The target is a fibronectin type III domain-containing protein from Mucilaginibacter, and the sequence here may be a single domain of it. The site combines hydrophobic strand residues with charged loops and a short helical turn, and the binder is a 78-residue minibinder. All structures and binding effects here are computed rather than measured, so they may be mistaken.

Target: MLWLDSIAPNTPRNLVVTRIPTTTSVQLRWEAPLPAKDNEPVYGYVIYRFEGEEKIDIAKPENILHIQYNATPFFMDTTALPGKTYLYVVTAIDRLKNESDRTPTMAAPVQ

Starting binder: SGKERDYSNYGSSFGKILRKELLDDGLSFDDFVEDTFEDEEEYEDIGYMSNEDFYDAIEAKAEEYIAKERAKRKAKNQ

Structure prediction before any mutation:
Amino acid sequence: MLWLDSIAPNTPRNLVVTRIPTTTSVQLRWEAPLPAKDNEPVYGYVIYRFEGEEKIDIAKPENILHIQYNATPFFMDTTALPGKTYLYVVTAIDRLKNESDRTPTMAAPVQ
Amino acid sequence: SGKERDYSNYGSSFGKILRKELLDDGLSFDDFVEDTFEDEEEYEDIGYMSNEDFYDAIEAKAEEYIAKERAKRKAKNQ
């Protein structure tokens, strides 16, 4: 039984967050998770953003910045403002939206 | 009634993502459930689905709901 045997994807690896020098955008890049036991492919990624000392709470839908429905391990946050400290975490999802554990929290470099 | 699935308590990540998809269009999850699942007749087929088929059906209904609400907004703006 596929659903009962489906395991959430493993966590995305090596999240790197950088500011783009000519804009205020923040580039997020990571590596696809190692294959899960059920071999279910990564369907997409969920990108979360927090400001300053905000509590990292990925249970709330309003804390999702973007849901990416493809396996491209890259996202550009064009809504980031200069002078703000942003914190990012990323999760992977499969087709049934089973969600991986989150990455370690990564801060955008101060611009 | 007694055999109905709790749409507000899907697997935590599925429900969260569905709520976010609705929020991106300014739509509430409660309105989606009310507007989509008013009739008990629609529950009959859902109640016998596997979990995978159930999630697929809910996602399809959400996509349809979002499309209908977008069309209503477009018609009002003309």

At the start, the binder's helix 2 lies across target Y48, P61, I64, I67 and E99, while its helix 5 presents acidic side chains to target R95 and K97. This design is the first running best, and each mutant is made from and compared with the running best.

The first mutant, R19K with K20R and N51R, leaves predicted affinity about level. Binder K19 still rests on target P61. R20 keeps the lysine's contacts with target I64 and I67 and also reaches P61, while R51 trades packing on target W3 for a salt bridge to D5. These new contacts bring no net benefit, and the starting design stays.

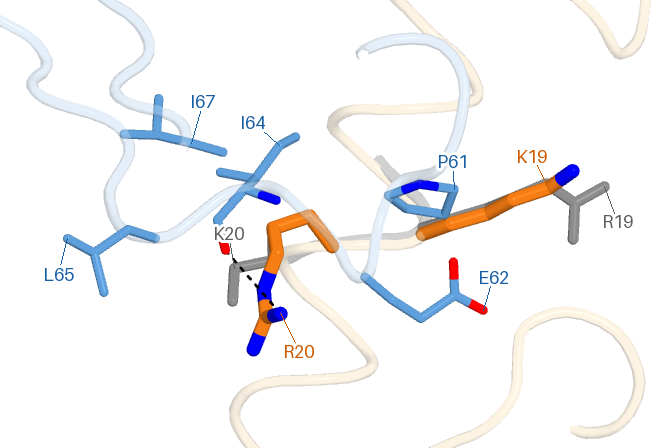
Binder K20R and R19K near target P61, I64 and I67, with old side chains gray, new ones orange and target residues blue. Here and below, any dashes link polar atoms that lie close in one sampled model; the discussion ignores those that don't recur across predictions.

K20L with E52R gives a large predicted loss, and the binder cannot be placed reliably. Leucine cannot make binder K20's hydrogen bond to the target I64 backbone, and R52 puts a positive charge where glutamate paired with target R95. Either could be responsible.

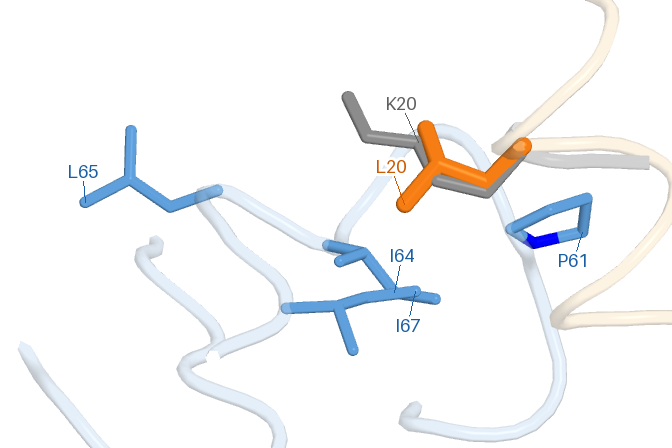
Binder K20L near target P61, I64 and I67.

Predicted affinity falls with E52K, Y55D and D56F, and the binding mode becomes uncertain. Binder Y55 has no stable contact beforehand, but E52 and D56 both form salt bridges with target R95. Removing both acids plausibly leaves that arginine without a partner.

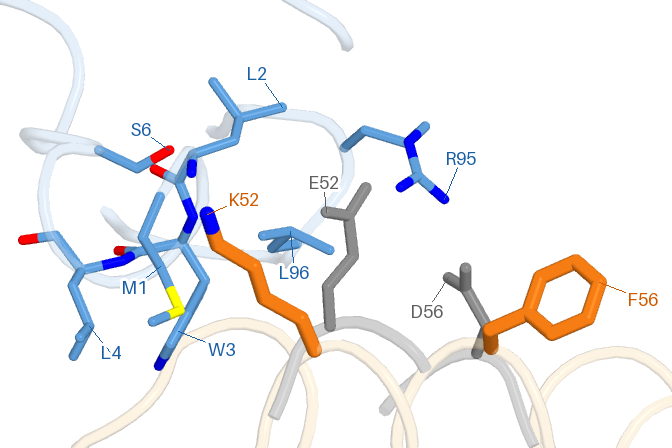
Binder E52K and D56F near target R95 and L96, with the mutant overlaid on the earlier pose.

K20R and N51R together make no appreciable difference to the prediction. Binder R20 lies against target P61, I64 and I67 without the backbone hydrogen bond, and R51 only grazes target D5 and L96. Since the first mutant differs only by R19K, lysine and arginine seem interchangeable at 19.

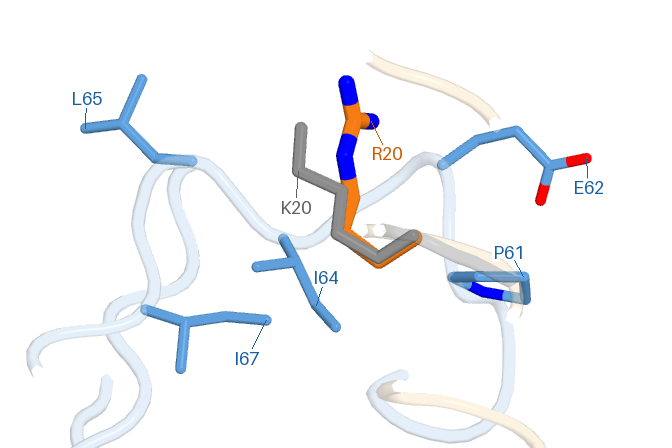
Binder K20R near target P61, I64 and I67.

F14W with K16R is expected to reduce affinity. Binder W14 leans on target K97 as phenylalanine did. R16 keeps the lysine's hydrogen bonds to target Y48 and the I58 backbone, along with its salt bridge to E99. The larger side chains may fit less comfortably, but the contacts do not explain the loss.

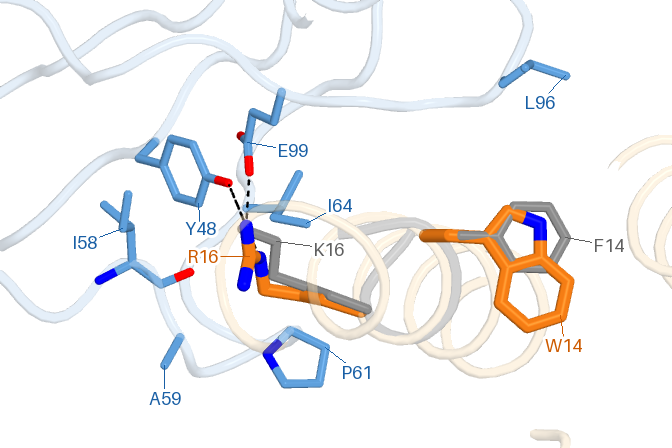
Binder K16R and F14W with target Y48, I58, L96 and E99.

The mutant carrying R19N, L23F and E52D comes out behind in the prediction, with no dependable pose. Binder R19 had packed on target P61, which L23 only brushed. Aspartate preserves the charge at 52 but is shorter, so it may struggle to reach target R95, though its effect is not isolated.

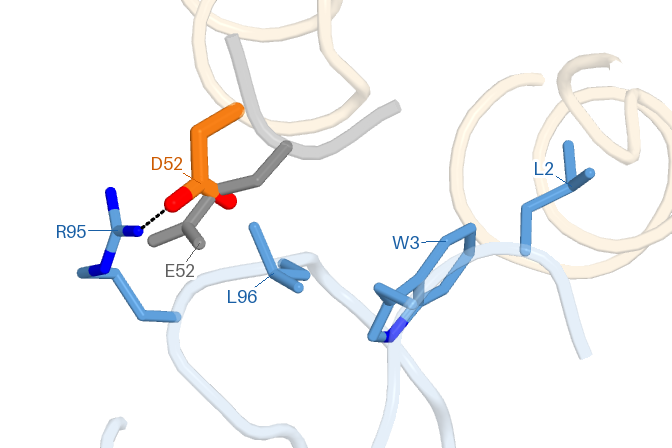
Binder E52D near target R95 and L96.

With S13Y, K16F and R19I, predicted affinity falls sharply and the complex is poorly defined. Binder S13 and K16 both had polar bonds to target E99, and R19 lay on P61. Phenylalanine can replace neither the charge nor the hydrogen bonds of K16, making it a likely contributor.

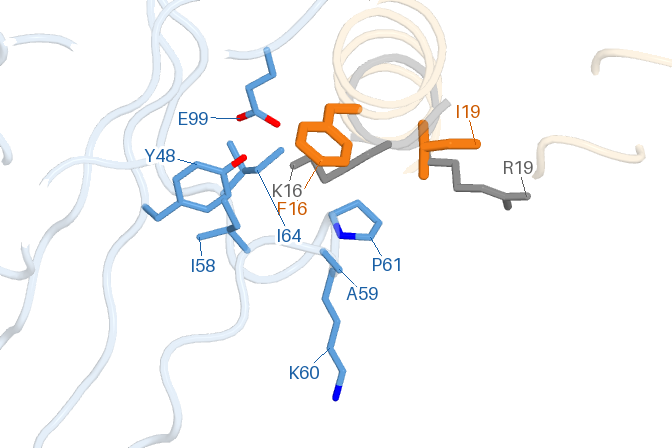
Binder K16F and R19I near target Y48, P61 and E99, with the mutant superimposed on the earlier pose.

N51I with Y55M is essentially neutral in the prediction. Binder I51 sits against target W3 as asparagine did, and M55 gains a contact with target L96. Extra hydrophobic contact here apparently adds little, and the starting design remains the running best.

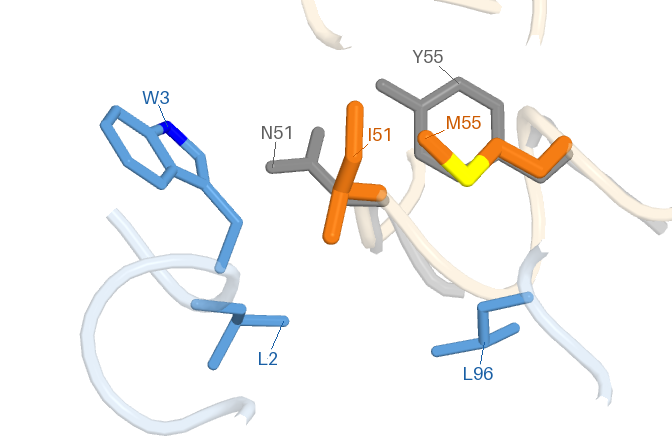
Binder N51I and Y55M near target W3 and L96.

S13K, K16R and E52N are expected to reduce affinity greatly, and no reliable pose emerges. The mutant alters both binder residues that bond to target E99 and removes the charge pairing with target R95. Adding positive charge near E99 does not rescue this combination.

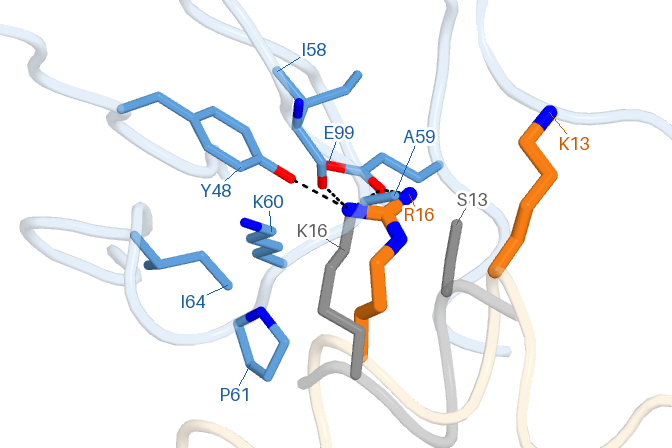
Binder K16R and S13K near target Y48, I58 and E99.

K16M, I17T and E59K land far behind in the prediction, without a well-defined complex. Methionine lacks the amino group of binder K16, and threonine offers less hydrophobic surface where I17 met target I67 and I93. K59 places a like charge where glutamate paired with target K97. All are plausible costs.

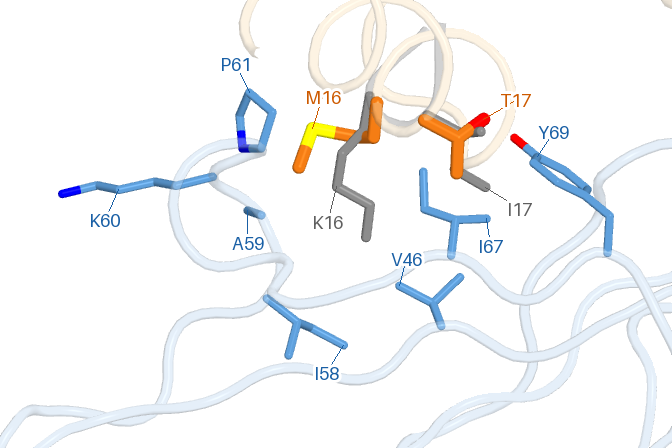
Binder K16M and I17T near target V46, I58 and I67.

E21Y, L23F and N51K bring a steep predicted loss, and the binder's placement is unclear. Binder E21 had hydrogen bonded to target Y69, L23 had skimmed P61, and N51 had rested on W3. Two new aromatic rings on helix 2 might crowd the interface, but without a pose that is conjecture.

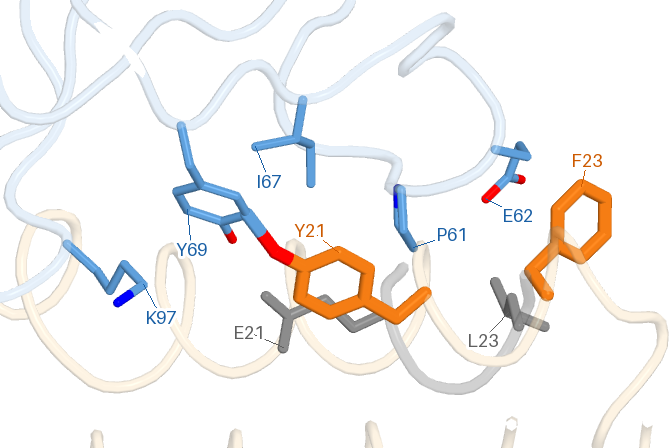
Binder E21Y and L23F near target P61, I67 and Y69.

Predicted affinity rises with D6L, S12G and S13T. Binder positions 6 and 12 make no lasting target contact before or after. T13 keeps serine's hydrogen bond to target E99 and also packs on K97, as its extra methyl group might allow. Meanwhile, binder I17 loses contact with target I93, and D56 loses its salt bridge to R95. T13 is a tempting explanation but is not tested alone. All three mutations enter the running best.

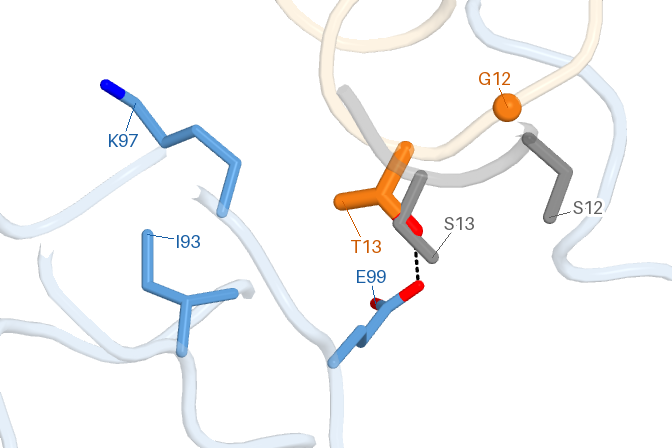
Binder S13T and S12G near target I93, K97 and E99.

T13L, R19V and L23N produce a large predicted loss. Binder L13 packs on target I93, K97 and E99 but cannot hydrogen bond to E99. V19 still touches target P61, whereas N23 gives up the contact leucine now makes there. Binder F14 also leaves target K97, K16 leaves I64, and E21 loses its bond to Y69, suggesting that helix 2 sits less well.

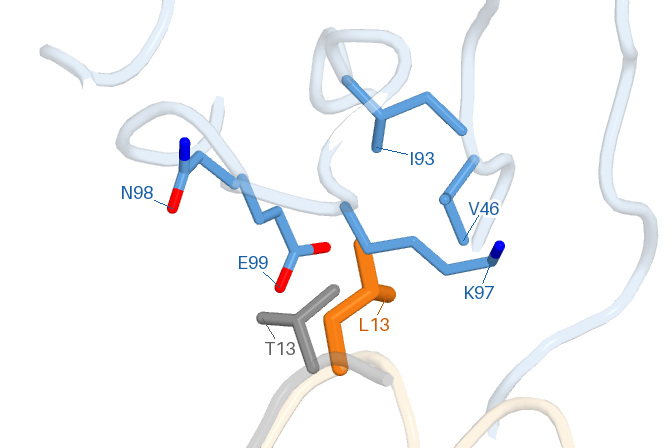
Binder T13L near target I93, K97 and E99.

G2V, E21N and N51Q come out ahead in the prediction and are carried forward. Binder positions 2 and 51 have no consistent target contact in either design. N21 drops the hydrogen bond to target Y69 and only skims I67, while binder K20 gains packing on P61. The contacts offer no clear explanation, but the Y69 bond appears dispensable.

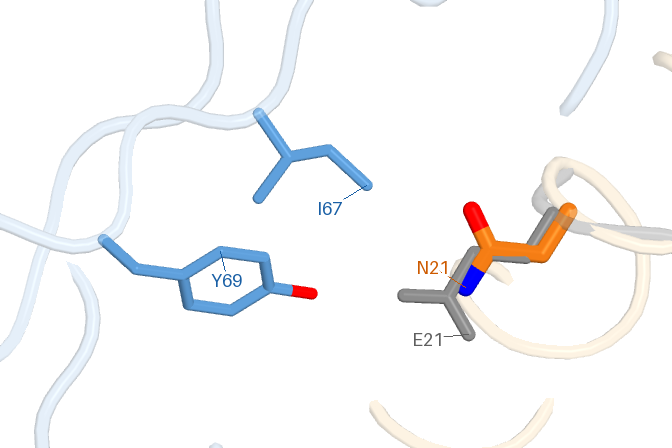
Binder E21N near target I67 and Y69.

Predicted affinity falls for T13G, E59F and A75K. Binder G13 loses the bond to target E99 and hardly reaches K97, F59 replaces a salt bridge to K97 with packing, and position 75 stays out of contact. Binder I17 gains target I93 and K97, while K20 loses P61 and Y55 loses K97. The missing polar bonds may matter, and glycine may also weaken the helix.

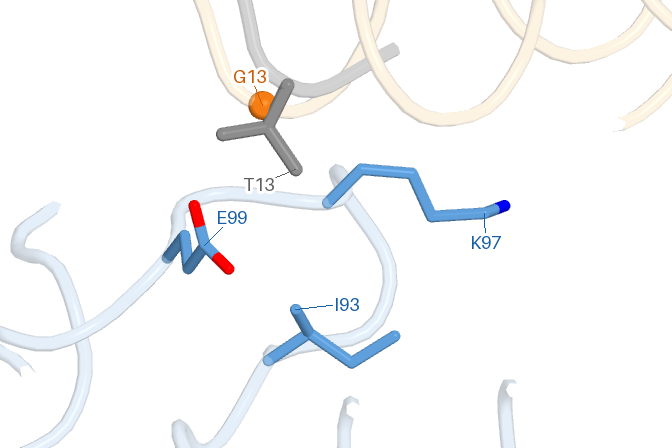
Binder T13G near target I93, K97 and E99.

I17L with G47S is expected to enhance affinity, and this mutant becomes the running best. Binder L17 keeps target I67 and also reaches V46, although K20 no longer packs on P61. Position 47 has no steady target contact either way. Leucine's branching, farther from the backbone, may suit this hydrophobic patch, but a contribution from S47 cannot be excluded.

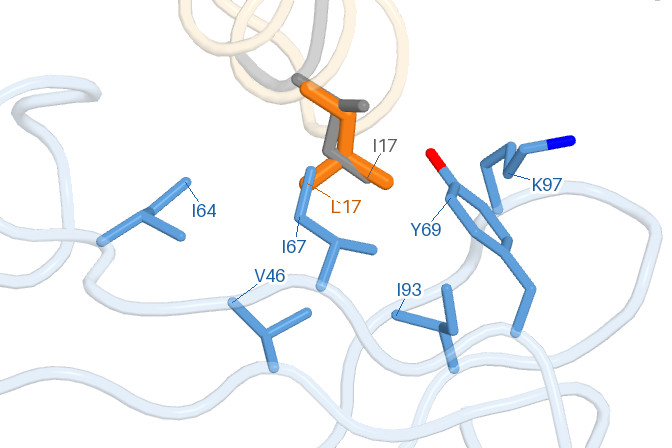
Binder I17L near target V46 and I67.

That last mutant is the best overall, carrying G2V, D6L, S12G, S13T, I17L, E21N, G47S and N51Q. Its predicted affinity is far above the start's, and its interface is modelled with confidence.

Final binder: SVKERLYSNYGGTFGKLLRKNLLDDGLSFDDFVEDTFEDEEEYEDISYMSQEDFYDAIEAKAEEYIAKERAKRKAKNQ

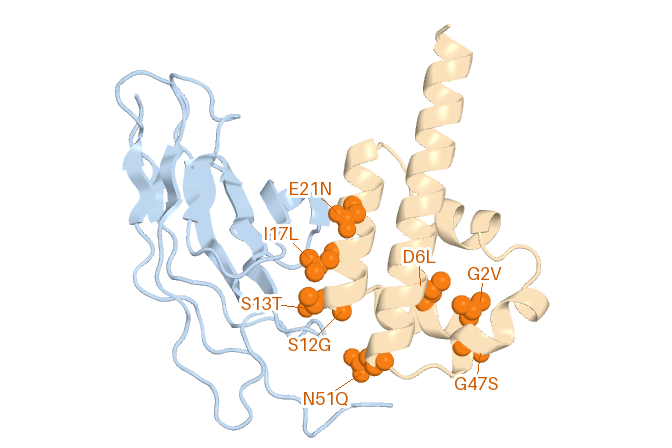
The final complex, with the target pale blue, the binder pale orange and side chains that differ from the start as orange spheres.

The predictions favor a binder whose helix 2 places lysine at 16, bonding to target Y48, the I58 backbone and E99, and leucine at 17 against V46 and I67. They favor a small polar residue such as threonine at 13 beside target K97 and E99, with F14 also on K97. Long basic side chains suit 19 and 20, which rest on target P61 and on I64 and I67 respectively, while L23 covers P61 and E62. On helix 5, they favor glutamates at 52 and 59 facing target R95 and K97, with Y55 against L96 and K97. Position 51 accepts varied side chains.

The changes to avoid are replacing K16, removing or shortening those glutamates, putting glycine or a large residue at 13, and adding aromatic bulk along helix 2. Each appears only in mutants with a predicted loss, though always alongside other mutations, so its individual cost remains an inference.